An isoleucine on a helix of Prp, the ribosomal processing cysteine protease of Lactobacillaceae, offers a hydrophobic surface that both chains of an antibody Fv touch. Every structure and effect described here is computed, and none has been confirmed by experiment.

Target sequence: MINACLFRKDSRLSGFELSGHADSGEYGQDIVCAAVSVLSINTINSLEKLAGVVLEKELDDLNGGFMKVSVDDSDLDDPKVQLLLESLELGLRDIEISYHEYIHVK

Starting antibody: VH: QVQLQESGPGLVKPSQTLSLTCSFSGFSLNSMIYAEGWIRQPSGKGLEWLAHILKRVLPFYNPSLKSRLTISKDTSKNQVSLKITSVTAADTAVYFCARIPLLKQAIDSWGQGTLVTVSS VL: DIQMTQSTSSLSASVGDRVTITCRASQSILGNLNWYQQKPGKAVKLLIYWADKLESGVPSRFSGSGSGTDYTLTISSLQQEDFATYFCQQLNFFTSTFGQGTKLEIK

This is the structural model for those sequences.
């Protein structure tokens, strides 16, 4: 199961964390892992390329079952930042609706 | 330290299936942030992308070759494999496996390559 | 399909020269353009990713630039060890295409 956690400061989205099993051998888990990977990577790249922010990223390169991303407080009021993080939340919760056995969004 | 090692048959006869395996060490193929793939290079020629795979369920293939290609990933053996059906002399090349960090969208690690010759 | 064109197949220069290698995409890309160095008997090495980002451990004399369809790799002061073939590549989640390569020969 993937655990996705959206971070907030004063009602503003400030980052996210993904953790859990990346590959259980089940088709549904593999699909959910792939979808979450594409959404999260695209959001990171969009924040850096389109919103121009510098992100703090913590990655587990050995096992690939952990990613933590944080936006600096000085960037949280940027409407581009909030829109991109809200888009990620929307996508993750939509996956959870169809695949709640494979992902939990908090 | 990540290491990639290709293993292949060396010599394959025309019309047969070419099978290649890449063994990864120092790195788990059970990753949300990497893809893996295959590149080839005929002697004296350029690099040609063949395929890459995101998780075990999202393979992507060179459109000109896709009807003959199958890429697969076995996470329990830490291996990525490529099959090419109905080979001809045009498939003679050095074959490289590759690791692709998704945040870079670039190949950060290449194997040393393995030569496969298609000949009668 | 996106085609990547390196119009110069080989190029000669002297140690200390500034060298520029060009790469053109058949349609505009979003800067997901990479540069690689290939030497005989050695593993292929990533130099530049995202058009202008230097890979860790790559000497600072290498730089990349460009946007849209036109991209360049620059070596600011050519060294003896820079004799190699250089490839550009477009890579995204779905597909990849390499340029034909530019062989850099040192006089």
């Amino acid at each position: 199961m993937i655990n996705a956690c959206l971070f907030r400061k004063d009602s503003r989205l400030s980052g996210f964390e993904l953790s859990g099993h990346a590959d259980s051998g089940e088709y549904g888990q593999d699909i959910v892992c792939a979808a979450v990977s594409v959404l999260s990577i695209n959001t990171i790249n969009s924040l850096e390329k389109l919103a121009g922010v510098v992100l703090e990223k913590e990655l587990d390169d050995l096992n690939g079952g952990f990613m933590k991303v944080s936006v600096d407080d000085s960037d949280l009021d940027d409407p581009k930042v909030q829109l991109l993080l809200e888009s990620l939340e929307l996508g993750l919760r939509d996956i959870e609706i169809s695949y709640h056995e494979y992902i939990h969004v908090k | 330290q990540v290491q990639l090692q290709e293993s292949g048959p060396g010599l394959v006869k025309p019309s047969q299936t070419l099978s290649l395996t890449c063994s990864f060490s120092g790195f788990s193929l059970n990753s949300m942030i990497y893809a893996e793939g295959w590149i080839r290079q005929p002697s004296g020629k350029g690099l040609e992308w063949l395929a890459h795979i995101l998780k075990r369920v999202l393979p992507f293939y060179n459109p000109s070759l896709k009807s003959r290609l199958t890429i697969s990933k076995d996470t329990s053996k830490n291996q990525v494999s490529l099959k090419i059906t109905s080979v001809t002399a045009a498939d003679t090349a050095v074959y490289f496996c590759a690791r692709i960090p998704l945040l870079k969208q670039a190949i950060d690690s290449w194997g040393q390559g393995t030569l496969v010759t298609v000949s009668s | 399909d996106i085609q990547m064109t390196q119009s110069t197949s080989s190029l000669s220069a002297s140690v200390g020269d500034r060298v520029t290698i060009t790469c053109r995409a058949s349609q505009s890309i979003l800067g997901n353009l990479n540069w690689y160095q290939q030497k005989p008997g050695k593993a292929v090495k990533l130099l530049i990713y995202w058009a202008d980002k230097l890979e860790s451990g790559v000497p600072s004399r290498f730089s990349g630039s460009g946007s849209g369809t036109d991209y360049t790799l620059t070596i600011s002061s050519l060294q003896q060890e820079d004799f190699a073939t250089y490839f550009c590549q477009q890579l995204n989640f779905f597909t990849s295409t390499f340029g034909q390569g530019t062989k850099l020969e040192i006089k």

The prefixes H: and L: mark the heavy and light chains, target residues have no prefix, and numbering is sequential along each chain. That isoleucine is Ile41, met by H:Leu102, H:Leu103 and L:Phe93. CDR-H1 lies along the stretch from Leu59 to Gly65, while CDR-H2 covers the helix around Asp30. Each design is compared with its parent, the best design so far.

Design 1 combines H:N30S and H:K55F, and predicted binding stays about where it was. In CDR-H1, the serine touches His21, whereas the asparagine lay against Asp23. In CDR-H2, the phenylalanine keeps the lysine's contacts with Cys33 and Ala34 and adds Ser37. These shifts bring no net benefit, so the parent stands.

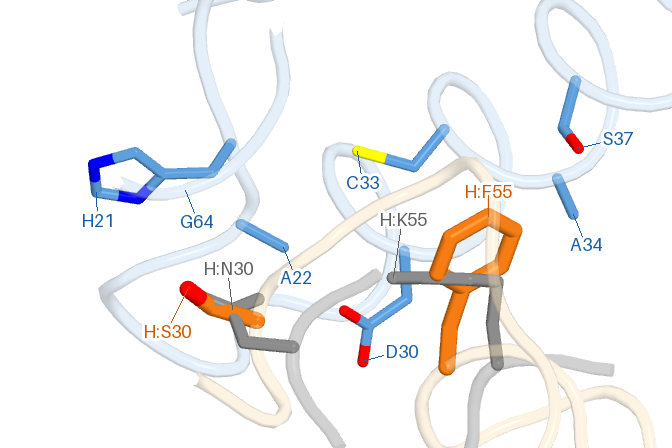
H:K55F and H:N30S near His21, Cys33, Ala34 and Ser37, with old side chains gray, new ones orange and target residues blue. Dashes in these pictures mark polar contacts in a single prediction; the description keeps to bonds found in a majority of the models.

Design 2, carrying H:K55F, H:Q105R and L:K53N, is classed as affinity-enhancing in the prediction. H:Phe55 rests on Ala34 and Ser37, a helical surface that may suit a ring better than a charge. H:Arg105 in CDR-H3 hydrogen-bonds to Asn45, and L:Asn53 in CDR-L2 to Lys49, where neither predecessor had a lasting contact. The credit cannot be divided here, and all three mutations pass into the new parent.

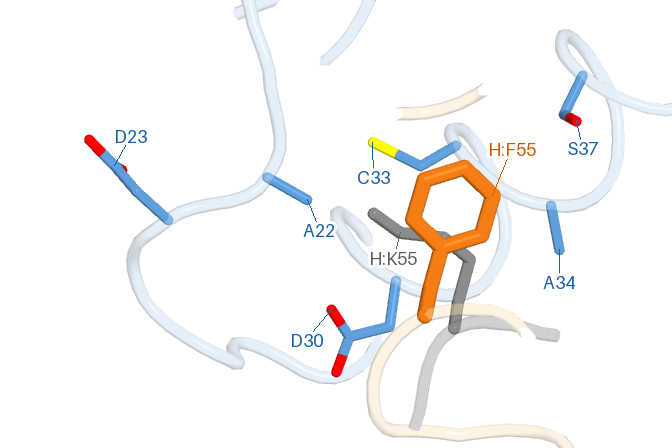
H:K55F beside Cys33, Ala34 and Ser37.

Design 3 makes H:N30I, and its predicted affinity is essentially unaltered. The asparagine's hydrogen bond to His21 is lost, while the isoleucine sits against both His21 and Gly64. Added packing may offset the missing polar contact. The mutation is not kept.

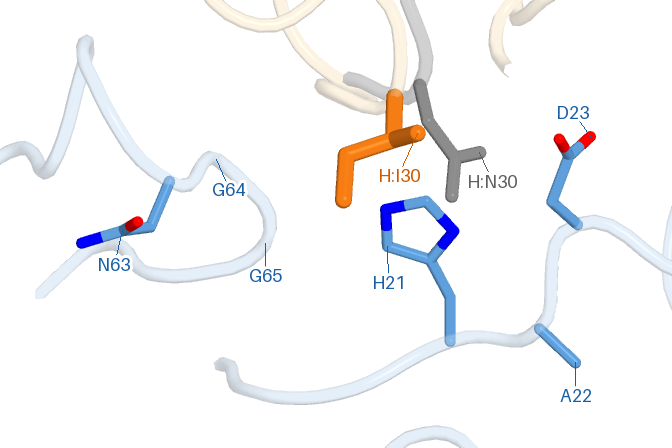
H:N30I with His21, Asp23 and Gly64.

Judged against the parent, H:L102Y in design 4 diminishes predicted binding. Leucine and tyrosine both lean on Ile41 from CDR-H3, so the contacts do not explain the loss. The larger, stiffer ring may simply fit that surface less well, and the leucine stays.

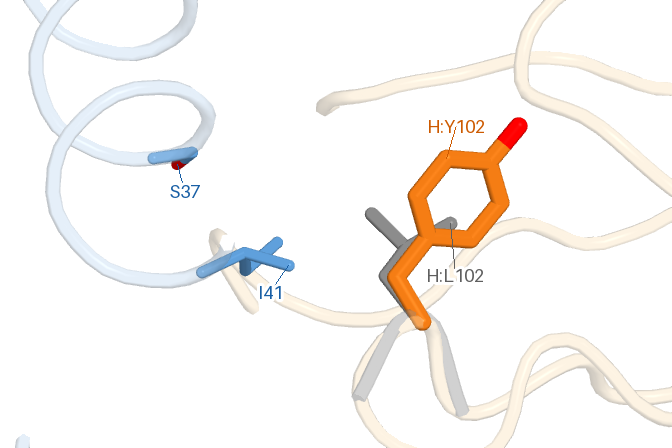
H:L102Y next to Ser37 and Ile41.

In design 5, the H:F60S mutation is predicted to help binding. Neither side chain at this CDR-H2 position holds a contact with the target, so any benefit is presumably indirect, perhaps through the way the loop sits. This design becomes the parent.

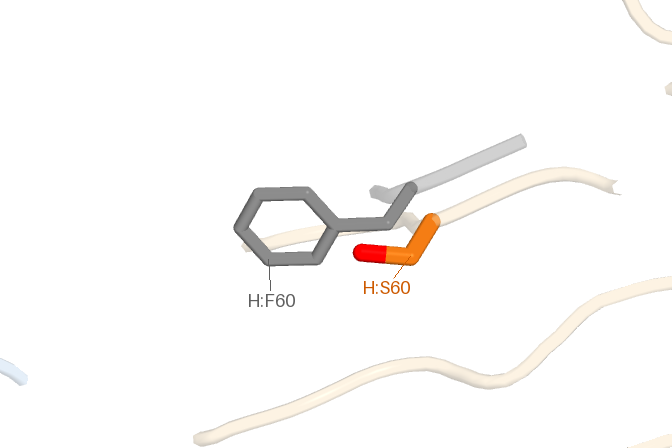
H:F60S, with no target residue close enough to be drawn.

Design 6, H:M32F, is neither a gain nor a loss in modelled binding. The methionine reaches from CDR-H1 to Ile2, Leu18 and Cys33, and the ring meets Ile2, Leu18, Ser19 and Gly65. The backbone hydrogen bond to Ser37 persists. This pocket appears to accept either hydrophobic side chain, and the parent is unchanged.

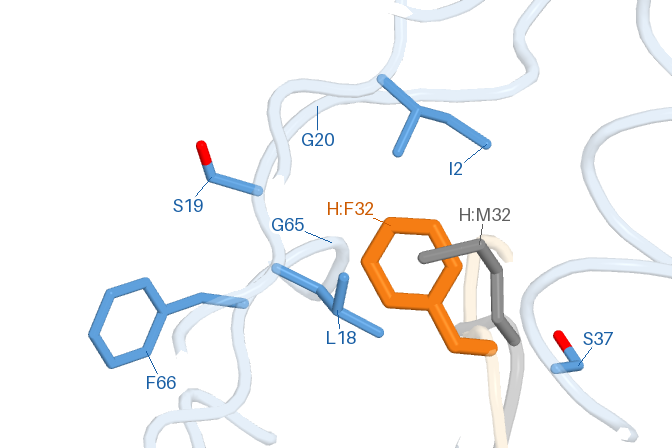
H:M32F among Ile2, Leu18, Ser19, Ser37 and Gly65.

With H:G26L and H:L102P in design 7, predicted binding gets much worse. H:Leu26 settles against Leu62, which the glycine only grazed. H:Pro102 still meets Ile41, but H:Ile33 no longer does. Proline restricts the backbone and could distort CDR-H3, although its effect is not separated from that of H:G26L. Both are dropped.

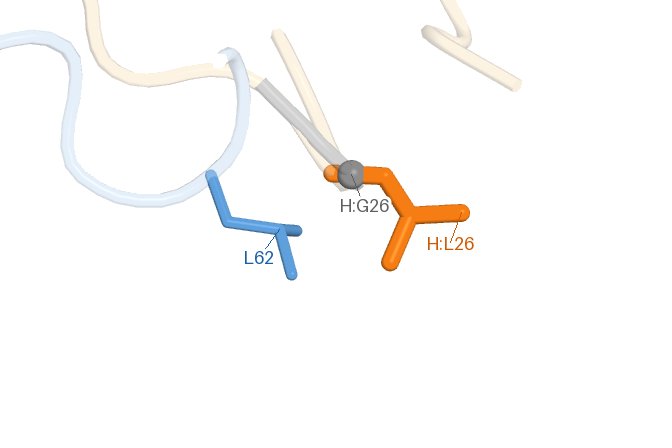
H:G26L beside Leu62.

Design 8 pairs H:I33A with H:R105G and is computed to be strongly affinity-reducing. H:Ile33 spans a hydrophobic patch of Ile41, Leu59 and Met67, whereas alanine only brushes the latter two. Glycine gives up the arginine's hydrogen bond to Asn45, and the salt bridge from H:Arg99 to Asp61 also disappears. Lost packing and lost polar contacts probably both contribute.

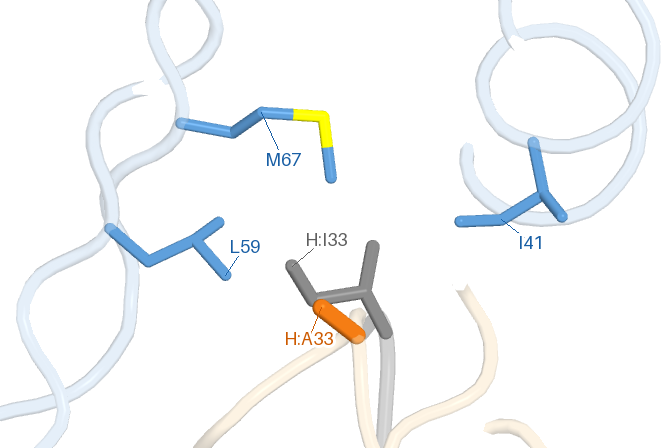
H:I33A facing Ile41, Leu59 and Met67.

For design 9, with H:M32F, H:I33L and L:L91E, predicted affinity is severely compromised. H:Leu33 keeps Met67 but exchanges Ile41 and Leu59 for Phe66, and H:Phe27 and H:Ser28 let go of Asp61. H:Phe32 touches Leu18 and Cys33, while L:Glu91 adds a charge to CDR-L3 with no target partner. Since H:M32F alone is tolerated, suspicion falls on the leucine's different branching, the new charge, or the combination.

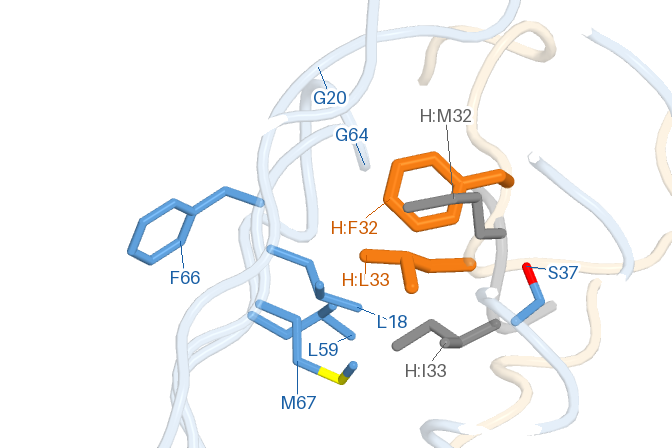
H:M32F and H:I33L with Leu18, Leu59, Phe66 and Met67.

Relative to the parent, H:G26M and H:Y34L in design 10 confer no real change in predicted binding. The methionine only skims Leu62, and the leucine forfeits the tyrosine's hydrogen bond to Asp61. That bond therefore looks dispensable, unless the two mutations offset each other. Neither is kept.

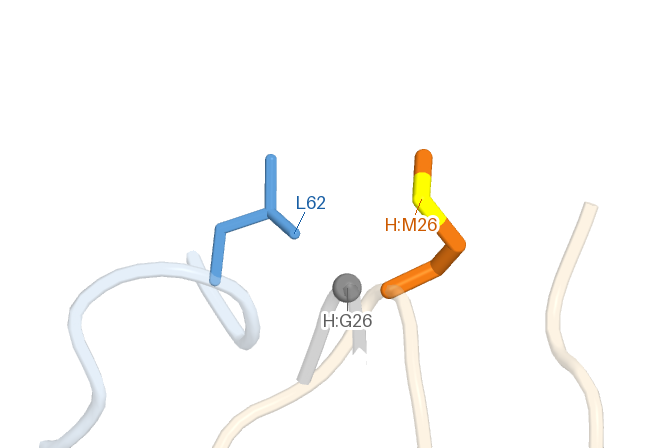
H:G26M near Leu62.

The H:R105S mutation in design 11 hurts modelled binding. Serine does not reach Asn45, and across the interface H:Phe27 and H:Ser28 lose their hold on Asp61. New contacts from H:Ser31 to Gly64 and from L:Phe93 to Val38 do not make up the difference. This single mutation supports keeping the arginine, probably for the length that delivers a hydrogen-bond donor to the helix.

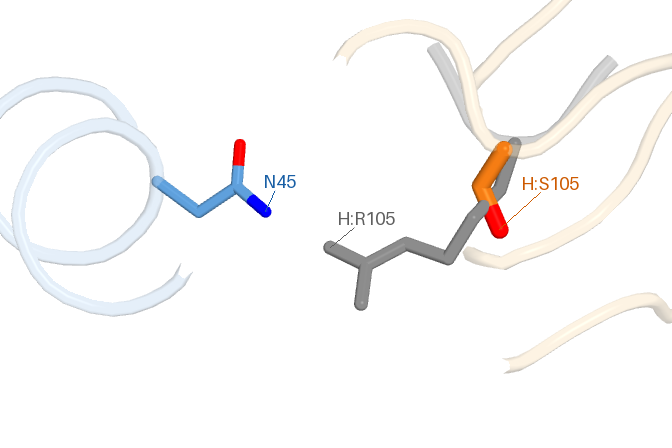
H:R105S opposite Asn45.

Design 12 brings together H:I33L, H:F55Y and H:R105L, a step backward in predicted binding. H:Leu33 retains only Met67, H:Tyr55 moves from Ala34, Ser37 and Val38 to Asp30 and Cys33, and the H:Leu105 side chain cannot hydrogen-bond to Asn45. The whole antibody also shifts on the target, so no single mutation can be blamed.

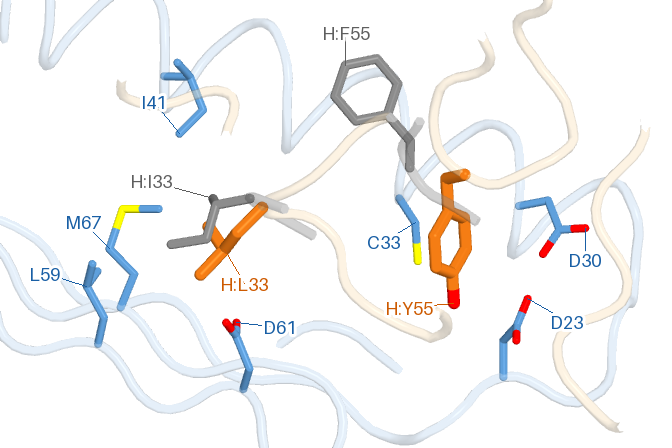
H:F55Y and H:I33L with Asp30, Cys33, Ile41, Leu59 and Met67.

When it comes to H:N30L and H:R105S in design 13, predicted binding gets worse. H:Leu30 lies against Asp23 instead of bonding to His21, and the link to Asn45 is again missing. H:R105S alone causes a comparable decline, so the result says little about the leucine except that it offers no rescue.

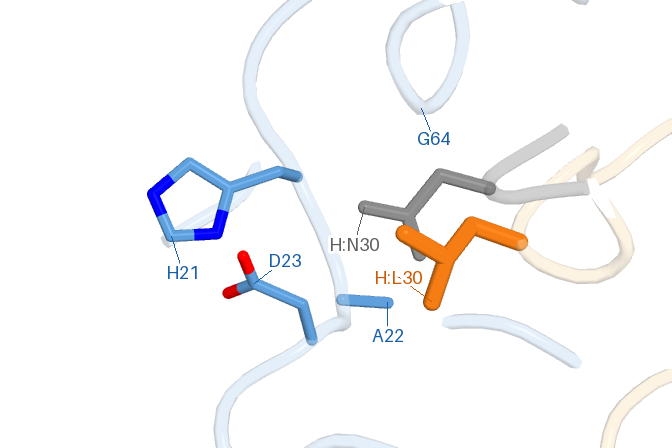
H:N30L near His21, Ala22 and Asp23.

Design 14, carrying H:Y34R, H:L103S and H:R105S, is predicted to be sharply affinity-reducing. H:Leu103 covers Ile41 and Ile44 and bonds through its backbone to Asn45, and serine keeps none of this. H:Ser105 also loses Asn45, H:Arg34 bonds to the backbone of Asp61, and the antibody changes position. The loss exceeds that of H:R105S alone, plausibly because CDR-H3 now sheds hydrophobic packing as well.

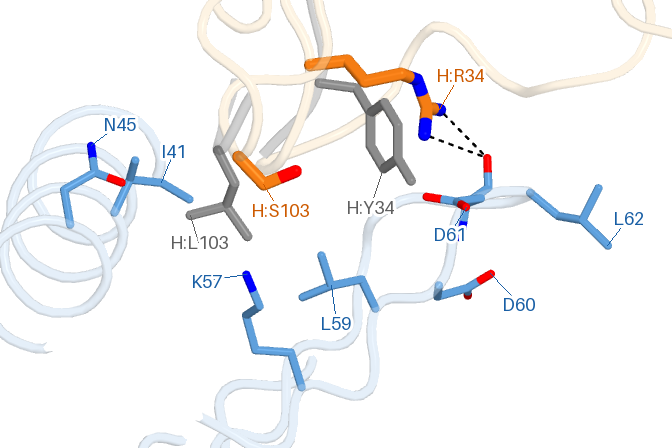
H:Y34R and H:L103S with Ile41, Asn45 and Asp61.

For design 15, with H:M32F and H:P101D, predicted affinity is greatly improved. The ring keeps the methionine's contacts with Ile2 and Leu18 and extends to Ser19, His21, Gly65, Phe66 and Met67. H:Asn30 and H:Ser31 gain hydrogen bonds to His21, although H:Tyr34 loses its bond to Asp61. H:Asp101, like the proline before it, has no stable target contact. Yet H:M32F alone is neutral on this same parent, so the aspartate matters, by itself or together with the ring. Replacing the proline may relax CDR-H3 and let CDR-H1 seat more fully. Both mutations enter the new parent.

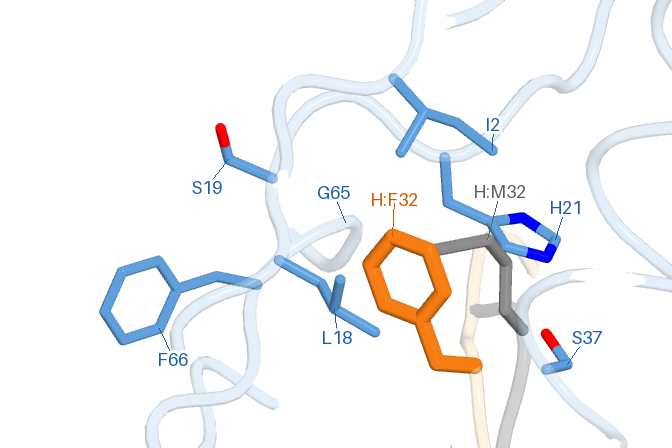
H:M32F among Ile2, Leu18, Ser19, His21, Gly65 and Phe66.

Against this parent, H:F27H, H:N30S and H:S31R in design 16 confer much weaker predicted binding. H:His27 loses the phenylalanine's contact with Asp61, H:Ser30 lacks the asparagine's hydrogen bonds to His21 and Gly65, and H:Phe32 parts from Ser19, His21 and Phe66. H:Arg31 does form a salt bridge with Asp61, but that seems poor compensation for an unsettled loop.

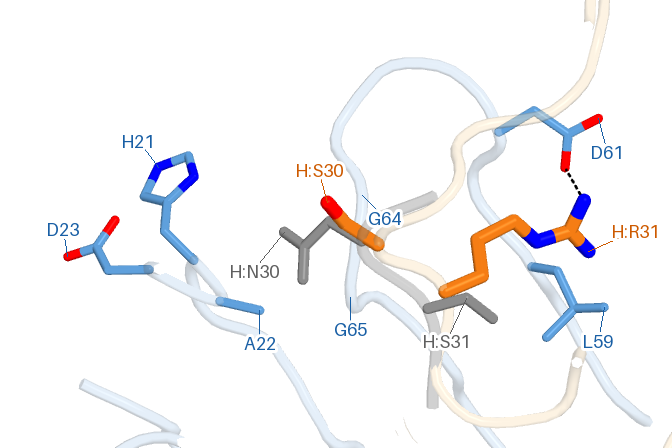
H:N30S and H:S31R with His21, Asp61, Gly64 and Gly65.

In design 17, H:F32M, H:F55S and L:N53K together hurt predicted binding. The methionine's packing shrinks to Ile2 and Leu18, and H:Asn30 comes away from His21. H:Ser55 scarcely reaches the helix that the ring covered. Both light-chain variants only graze Lys49, which makes the heavy-chain mutations the likelier causes. The parent stands.

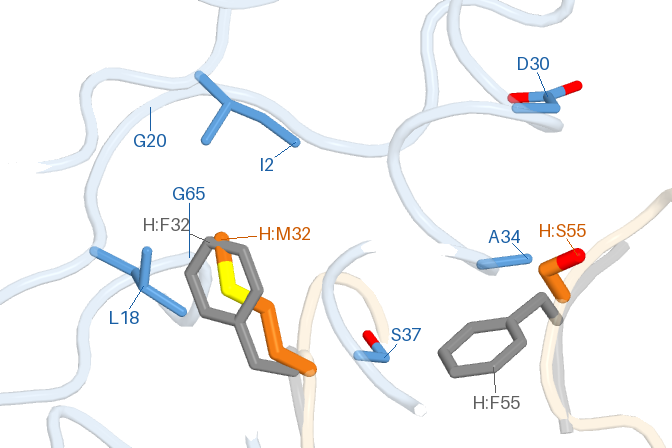
H:F32M and H:F55S with Ile2, Leu18, Asp30, Ala34 and Ser37.

The best overall is design 15, predicted to bind far better than the starting antibody, with a confidently modelled interface. It carries H:M32F, H:K55F, H:F60S, H:P101D, H:Q105R and L:K53N.

Final sequence: VH: QVQLQESGPGLVKPSQTLSLTCSFSGFSLNSFIYAEGWIRQPSGKGLEWLAHILFRVLPSYNPSLKSRLTISKDTSKNQVSLKITSVTAADTAVYFCARIDLLKRAIDSWGQGTLVTVSS VL: DIQMTQSTSSLSASVGDRVTITCRASQSILGNLNWYQQKPGKAVKLLIYWADNLESGVPSRFSGSGSGTDYTLTISSLQQEDFATYFCQQLNFFTSTFGQGTKLEIK

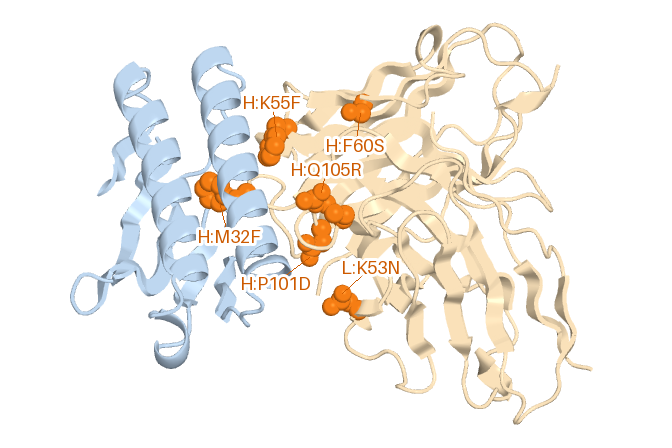
The final complex, with the target pale blue, the antibody pale orange and the side chains that differ from the start as orange spheres.

Against Prp, the predictions favor closely fitted hydrophobic side chains flanked by hydrogen bonds. In CDR-H1, that means H:Phe32 in the pocket by Ile2 and Leu18, accompanied by H:Asp101 in CDR-H3, and the beta-branched H:Ile33 across Ile41, Leu59 and Met67. H:Asn30 supplies hydrogen bonds to His21 in the final complex, though earlier parents tolerate its replacement. Along the helix, the predictions favor aromatic H:Phe55 on Ala34 and Ser37, aliphatic H:Leu102 and H:Leu103 on Ile41, and the long donor H:Arg105 at Asn45. Positions without target contacts count too, as the small, polar H:Ser60 shows.

The clearest mutations to avoid are H:L102Y and H:R105S, each predicted to weaken binding on its own. Combinations that shrink or rebranch H:Ile33, put proline in place of H:Leu102, or cut H:Leu103 or H:Phe55 down to serine also fare poorly. The predictions likewise favor preserving the fit of CDR-H1 around His21 over gaining a salt bridge to Asp61.